# Substitutions in an antibody Fv against an inhibitor I9 domain protein

The starting design was an antibody Fv that sat against helices and adjoining loops of its target, an inhibitor I9 domain-containing protein from leotiomyceta. All structures and outcomes here were computed rather than measured, and real binding may differ.

Target sequence: MPSYIVTCKQGATDEQVNSAKEHAKSQGGTITHEYNLIKGFAVKFDDDAIIALEAHEHVESVEADGEMRIQ

Starting design: VH: EVQLVQSGAEVKKPGESLKISCKGSGYSFTKVIIGWVRQMPGKGLEWMGIILPSKSRTRYSPSFQGQVTISADKSITTAYLQWSSLKASDTAMYYCARNVYNDDGYTTDLWGQGTLVTVSS VL: DIVMTQTPLSSPVTLGQPASISCRSSQSVELYNDIHALSWLQQRPGQPPRLLIYEGSNRFSGVPDRFSGSGAGTDFTLKISRVEAEDVGVYYCMQTFGKVYTFGGGTKVEIK

Predicted complex (target, then binder):
Amino acid sequence: MPSYIVTCKQGATDEQVNSAKEHAKSQGGTITHEYNLIKGFAVKFDDDAIIALEAHEHVESVEADGEMRIQ
Amino acid sequence: EVQLVQSGAEVKKPGESLKISCKGSGYSFTKVIIGWVRQMPGKGLEWMGIILPSKSRTRYSPSFQGQVTISADKSITTAYLQWSSLKASDTAMYYCARNVYNDDGYTTDLWGQGTLVTVSS
Amino acid sequence: DIVMTQTPLSSPVTLGQPASISCRSSQSVELYNDIHALSWLQQRPGQPPRLLIYEGSNRFSGVPDRFSGSGAGTDFTLKISRVEAEDVGVYYCMQTFGKVYTFGGGTKVEIK
């Protein structure tokens, strides 16, 4: 199952970040990390299910978690 | 004015191809998911699949995977539903619908007027 | 797939009387914090569907207050407090919780 880094918009509240995480879980995703310094999380997620996060109003970006990571 | 306008009714024969369209206006196309829904004569609604036009990313109902192609052209704010070889059982009304994710969750808040497809020999 | 079961299949009602439509899902459609991925749609004769209720209980903009939604988890109800002639049509519940979206089989509301 591919891994992704989900970054929420800078103005997102903690509740809006939680909304994105819970929606990812409802679509079969597994949260693998939650970031303290940025508003975001890492998730293992099916490629055909990622569309729900990409369309989420408070999500800025969804990027595949490659070998190189930038924080 | 916010609306989805679908292409006109189609009368086809089995084995022919078809591509119908759903043009959006009055809103941003970047975070909007367009879904396609089939309604067979006298029957209920069936979800066929969705597309996020900004990423050209699709997700199909298993019942329709490999049976139809959903695509979009974001430059003209238009989504498409396409068959390579129509069957008589494809006779139905086809709706497109806008799906948005906001603070209130995921909603299907706007529907096209429908495109009637009749496939008969 | 999440199966949505609607009852009744047909609901003939006298003008001005209430109608109640049930929708049951084969599994919970709760996202979080009592937010349910459950909508109610109305399809008038010859028209496309339109949104009435989203998230189980929230009335969409422009929908008359005689329409109300309630329920949680797997059991949801749409109520029309006093049926009017314009309410004739077929009503569907729809879930968007899972990867595959599904509808109830529909409930026809008609004036008797």

Residues are numbered sequentially along each chain. Heavy-chain I33, I50, L52 and R57 gathered around target I51, and R57 formed a salt bridge with target E54. Heavy-chain K31 hydrogen-bonded to the target backbone at E54, H56 and V59. In CDR-H3, Y101 lay against target H23 and H56, while D103 hydrogen-bonded to target Q16 and H58. The light chain reached target E22, S26, Q27, D46 and A49.

## Variant 1: heavy-chain K to Y at position 31 and D to H at position 103

This pair scored below the starting design. It removed the lysine that bonded to the target backbone and the aspartate that bonded to target Q16 and H58. The variant could not be placed reliably, so its new contacts were unknown.

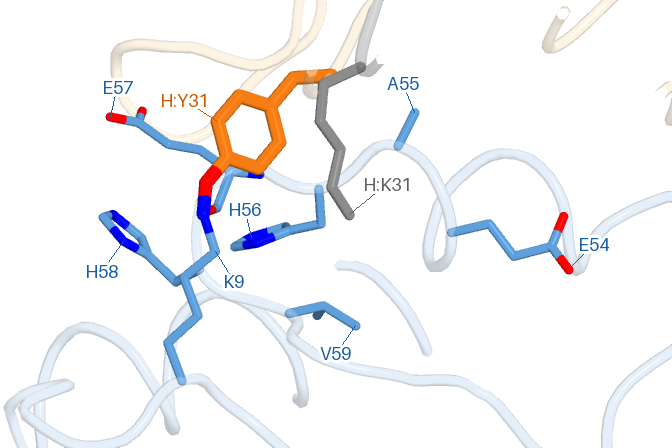
Heavy-chain K (gray) to Y (orange) at position 31, with target K9 and E54 through V59 in blue. The close-ups each come from a single predicted structure, whose polar contacts are dashed; the text counts only contacts that most of the models share.

## Variant 2: light-chain L to A at position 31

Alanine scored about level with the starting design and was not kept. The leucine had only grazed target E22, H23 and S26, which may explain why shortening it mattered little, although the new binding geometry was uncertain.

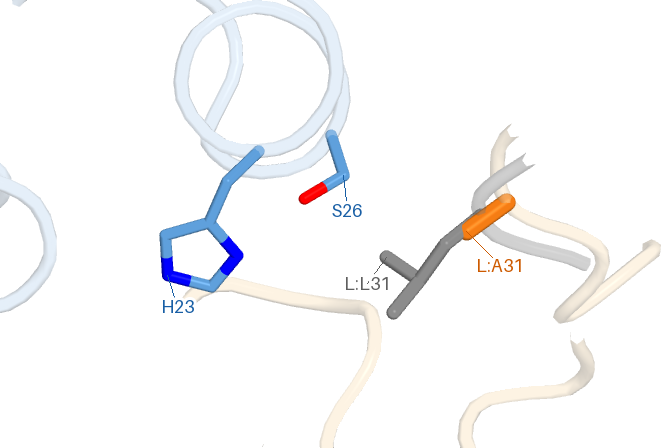
Light-chain L to A at position 31, with target H23 and S26.

## Variant 3: heavy-chain K to N at position 31

The predicted effect of asparagine was negative. Lysine's long, positively charged side chain suits a cluster of backbone carbonyls such as those of target E54, H56 and V59. Short, neutral asparagine probably could not serve them as well, but no dependable structure emerged to confirm this.

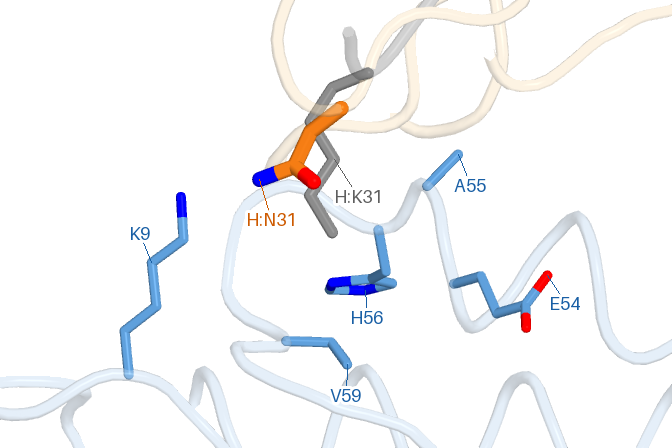
Heavy-chain K to N at position 31, with target E54, A55, H56 and V59.

## Variant 4: heavy-chain D to Q at position 103

Glutamine had a neutral predicted effect, and the starting design stood. The aspartate's hydrogen bonds to target Q16 and H58 gave way to packing against Q16 and a backbone hydrogen bond to target S19, apparently an even exchange.

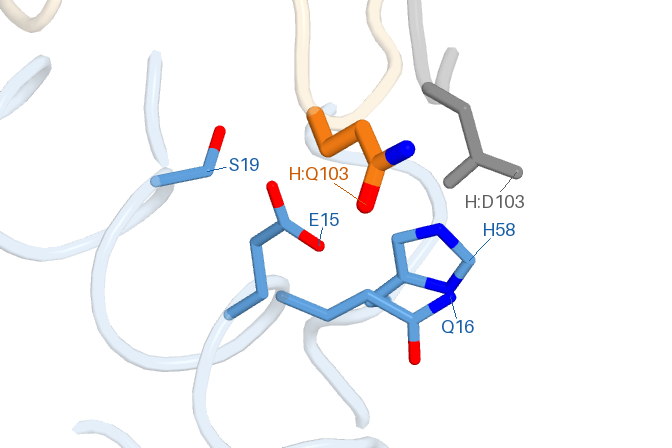
Heavy-chain D to Q at position 103, with target E15, Q16, S19 and H58.

## Variant 5: light-chain N to D at position 33

This variant scored much like the starting design and was set aside. The asparagine had just brushed target E15, and the aspartate found no lasting partner, suggesting a peripheral position. Light-chain G98 lost its backbone hydrogen bond to target Q27 without evident cost.

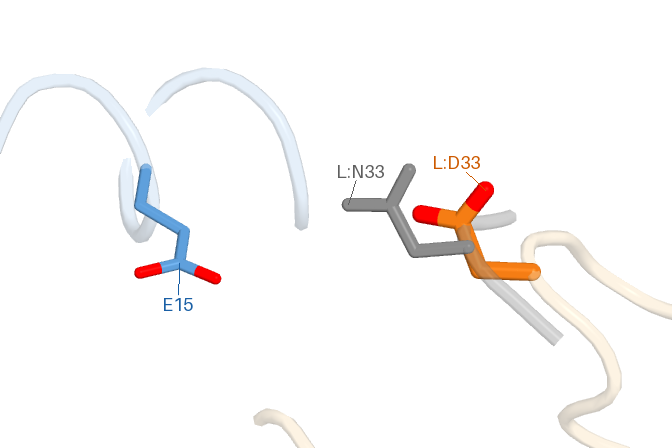
Light-chain N to D at position 33, with target E15.

## Variant 6: light-chain G to Q at position 98 and K to M at position 99

Together these substitutions scored above the starting design, making this the best design so far. Light-chain K99 had touched target Q27 and A49 and formed a salt bridge with target D46, whereas methionine rested on target A52. Light-chain Q98 only skimmed target S26 and Q27, without the glycine's backbone hydrogen bond.

Heavy-chain K55 now met target E54, heavy-chain R59 exchanged a hydrogen bond to target Q27 for contact with target A49, and heavy-chain Y101 lost its hydrogen bond to target H23. A nonpolar side chain may suit the surface around A52, but neither substitution was tested alone.

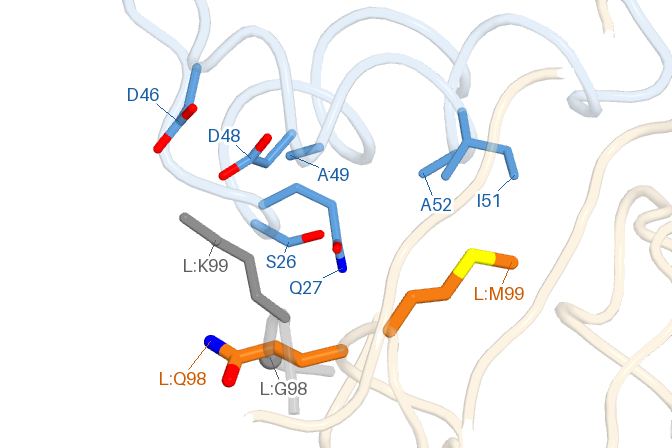
Light-chain G to Q at position 98 and K to M at position 99, with target S26, Q27, D46, A49 and A52.

## Variant 7: light-chain Y to H at position 32

Histidine scored on a par with the best design so far and was not carried forward. The tyrosine had leaned on target E22, while the smaller ring made no consistent contact. That interaction therefore seemed to contribute little.

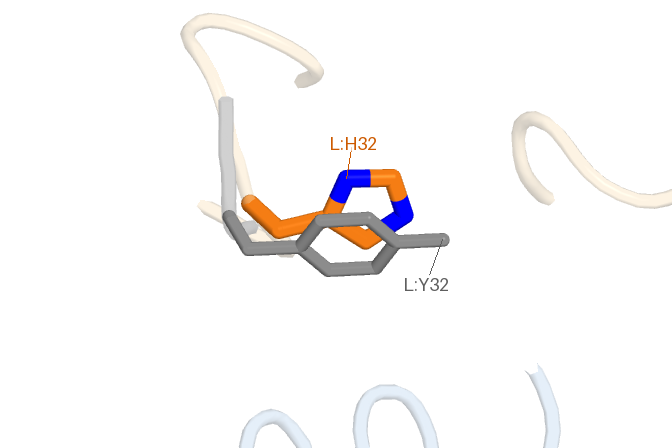
Light-chain Y to H at position 32, with the earlier binder superimposed on the new pose.

## Variant 8: heavy-chain Y to L at position 106

The predicted effect of leucine was strongly positive, and the substitution was kept. In the preceding design, the tyrosine had lain against target H23 and hydrogen-bonded to it and to the backbone of target A52. Leucine had no persistent contact with the target.

The new interactions appeared elsewhere in the heavy chain. K55 bonded to the backbone of target E60, Y101 formed a backbone-to-backbone hydrogen bond with target E57, and N102 settled against E57 too. Meanwhile, heavy-chain K31 and I33 lost touch with target A55 and I51, respectively. Removing the bulky ring may have let CDR-H3 seat better.

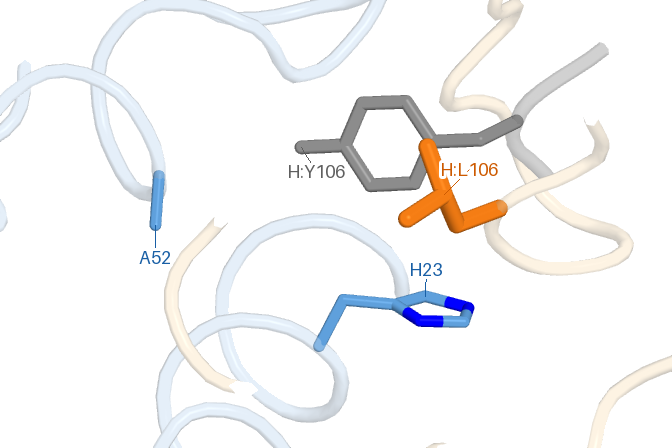
Heavy-chain Y to L at position 106, with target H23 and A52.

## Variant 9: heavy-chain Y to F at position 101

Phenylalanine scored far below the best design so far. Its ring still lay against target H23, A55 and H56, but the hydrogen bonds to the backbone of target H23 and E57 disappeared. Heavy-chain K55 and light-chain F97 and Q98 also lost contacts. Since phenylalanine lacks only the hydroxyl, that group probably helped position the surrounding interface.

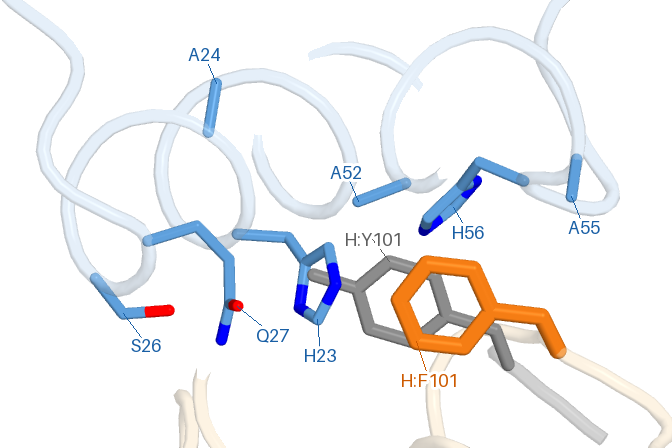
Heavy-chain Y to F at position 101, with target H23, Q27, A55 and H56.

## Variant 10: heavy-chain I to L at position 33

With a positive predicted effect, this variant became the best design so far. Isoleucine had by now touched only target A55, whereas leucine reached both I51 and A55. Branching farther from the backbone may fit this hydrophobic patch better. Heavy-chain Y101 also gained a hydrogen bond to target H23, while heavy-chain I50 lost contact with target I51.

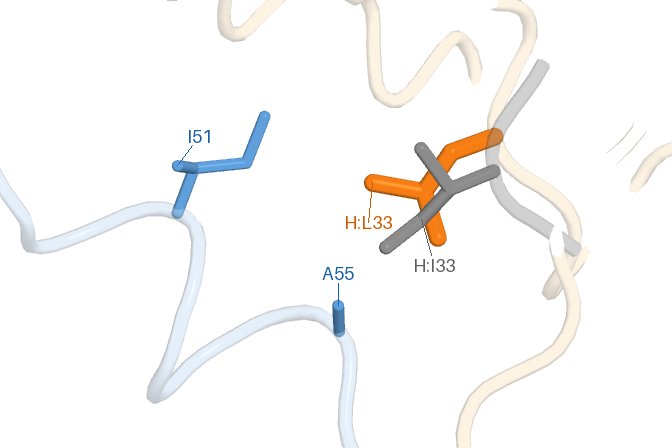
Heavy-chain I to L at position 33, with target I51 and A55.

## Variant 11: heavy-chain Y to R at position 101

Arginine had a strongly negative predicted effect. It stayed against target A55 and H56 but gave up the tyrosine's packing with target H23 and its hydrogen bonds to target H23, Q27 and E57. Heavy-chain K31, L52 and N102 lost contacts too. A flexible, charged side chain seemed a poor replacement for a rigid ring bearing a hydroxyl.

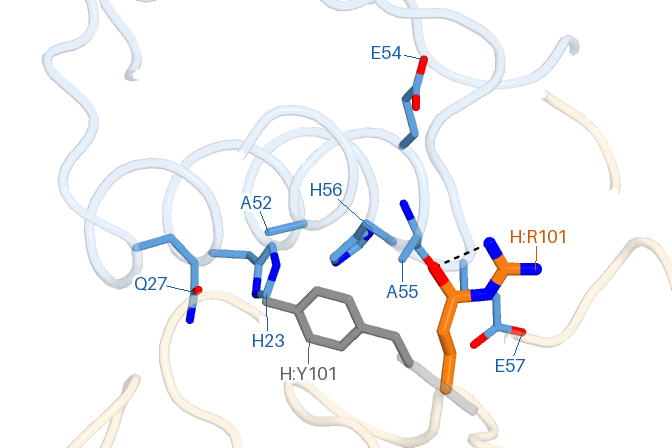
Heavy-chain Y to R at position 101, with target H23, Q27, A55, H56 and E57.

## Variant 12: heavy-chain Y to H at position 101 and light-chain M to L at position 99

The combination scored far below the best design so far. It replaced the tyrosine bonded to target H23 and Q27 and the methionine then resting on target I51 and A52. No reliable placement was obtained. The earlier substitutions at position 101 made the tyrosine's loss a plausible cause, though the leucine may have contributed.

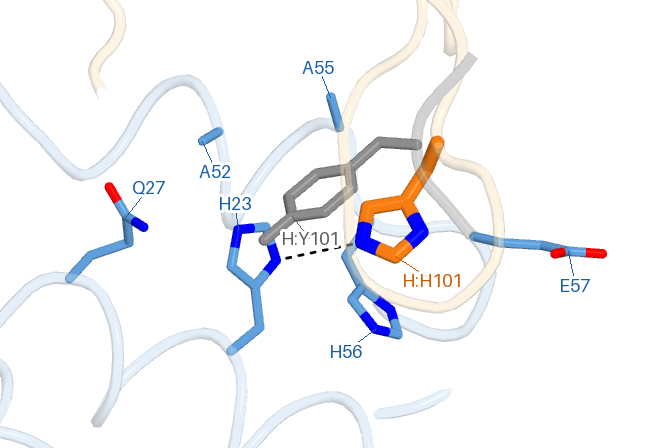
Heavy-chain Y to H at position 101, with target H23, Q27, A55, H56 and E57.

## Variant 13: heavy-chain G to P at position 105 and light-chain F to M at position 97

For this pair the predicted effect was large and negative. The glycine had been in faint contact with target H23, and the phenylalanine had lain against target Q27. Proline restricts the backbone and could have distorted CDR-H3, while methionine lacks a flat aromatic face. The modelled complex was too uncertain to support either explanation.

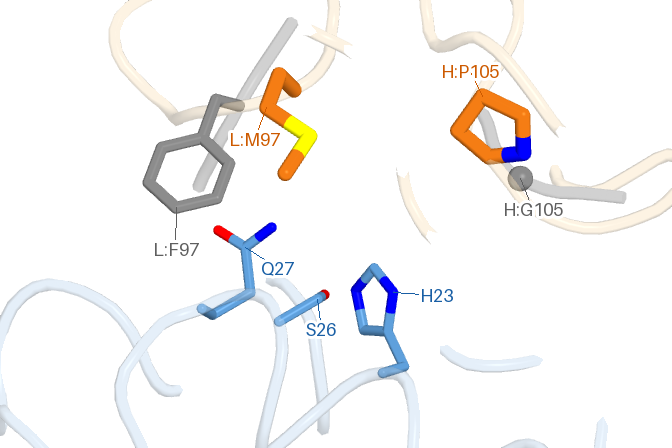
Heavy-chain G to P at position 105 and light-chain F to M at position 97, with target H23, S26 and Q27.

## Variant 14: heavy-chain D to F at position 103

With phenylalanine here, the variant scored far below the best design so far. The aspartate had hydrogen-bonded to target S19 and H58, and through its backbone to target H23, despite lying near the like charge of target E57. Phenylalanine engaged only S19, and heavy-chain K55, R59 and Y101 lost interactions. Given that glutamine was tolerated in the starting design, polarity or modest size probably mattered more than charge.

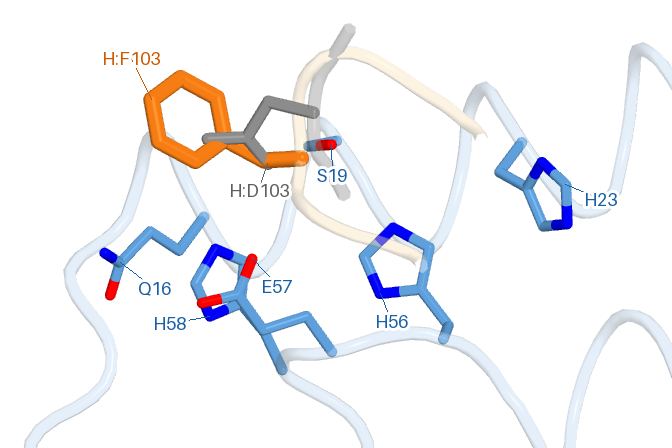
Heavy-chain D to F at position 103, with target S19, H23, E57 and H58.

## Variant 15: heavy-chain Y to F at position 101 and light-chain F to P at position 97

These substitutions had a negative predicted effect. Heavy-chain F101 retained the ring contacts and the backbone bond to target E57, but not the hydrogen bonds to target H23 and Q27. Light-chain P97 scarcely reached Q27. New contacts from heavy-chain N102 to target H23 and heavy-chain D103 to target S19 apparently did not make up the difference.

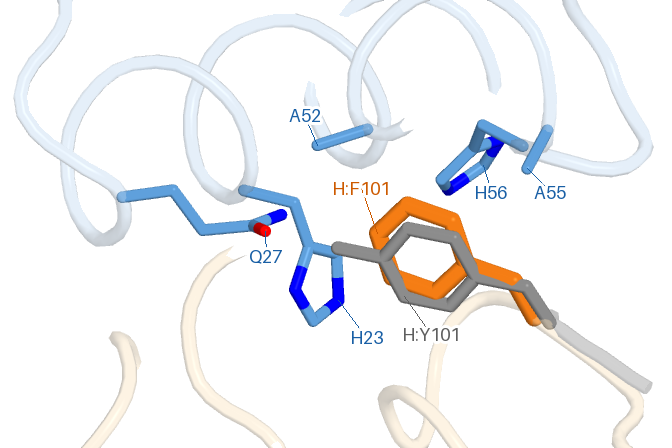
Heavy-chain Y to F at position 101, with target H23, Q27, A52, A55 and H56.

## Variant 16: heavy-chain N to L at position 102 and D to S at position 103

This double substitution scored far below the best design so far. The asparagine had engaged target H56 and E57, and the aspartate target S19, H23 and H58. Neither replacement held a stable contact. Heavy-chain L52, K55 and R59 also lost interactions, although heavy-chain Y101 and light-chain F97 gained hydrogen bonds. This stretch of CDR-H3 seemed to disengage, but each substitution's share was unclear.

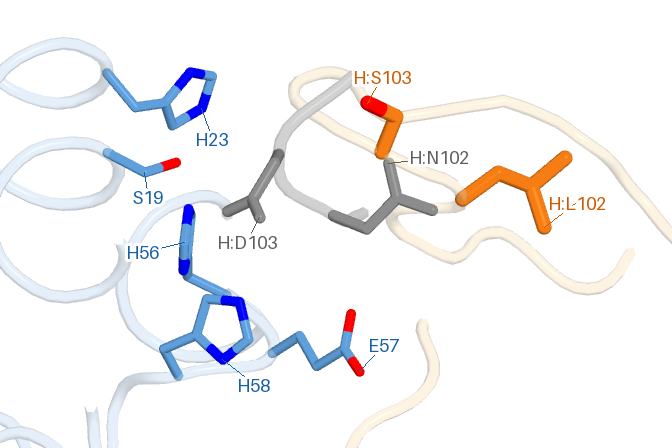
Heavy-chain N to L at position 102 and D to S at position 103, with target S19, H23, H56, E57 and H58.

## The final design and what the target wants

The best design overall was variant 10, which scored far above the start and had a confidently predicted interface. It carried light-chain G to Q at position 98 and K to M at position 99, plus heavy-chain Y to L at position 106 and I to L at position 33.

Final design: VH: EVQLVQSGAEVKKPGESLKISCKGSGYSFTKVLIGWVRQMPGKGLEWMGIILPSKSRTRYSPSFQGQVTISADKSITTAYLQWSSLKASDTAMYYCARNVYNDDGLTTDLWGQGTLVTVSS VL: DIVMTQTPLSSPVTLGQPASISCRSSQSVELYNDIHALSWLQQRPGQPPRLLIYEGSNRFSGVPDRFSGSGAGTDFTLKISRVEAEDVGVYYCMQTFQMVYTFGGGTKVEIK

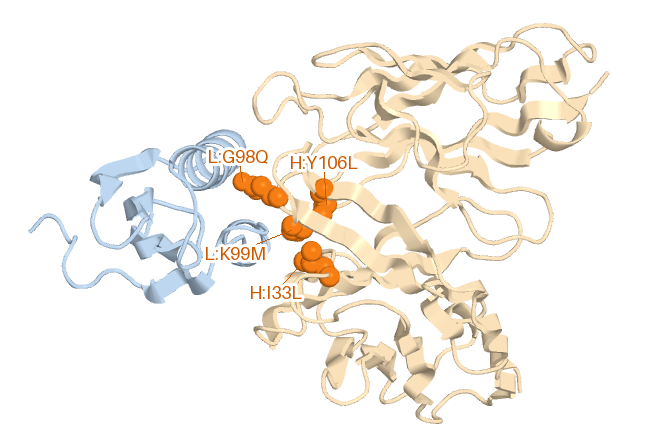
The whole final complex, with the target pale blue, the binder pale orange and the substituted side chains as orange spheres.

The predictions most clearly favored tyrosine at heavy-chain position 101, its ring against target H23, A55 and H56 and its hydroxyl available to target H23 and Q27. Beside it, they favored polar heavy-chain N102 and D103, facing target S19 and the loop from H56 to H58. Heavy-chain position 31 did best with a long, positively charged lysine reaching the target backbone.

The hydrophobic patch of target I51, A52 and A55 suited nonpolar partners: heavy-chain L33 and L52 and light-chain M99. At its edges, heavy-chain R57 paired with target E54, and light-chain Q98 ended up hydrogen-bonded to target Q27, although Q98 and M99 showed their benefit only as a pair. Leucine was preferred to tyrosine at heavy-chain position 106 despite making less direct contact, and light-chain positions 31 to 33 were indifferent to the substitutions tried.

The predictions argued against replacing heavy-chain Y101, even with phenylalanine, shortening heavy-chain K31, or putting a bulky hydrophobic ring at heavy-chain position 103. Prolines in CDR-H3 and CDR-L3 also looked unfavorable, though they were tested only alongside other substitutions.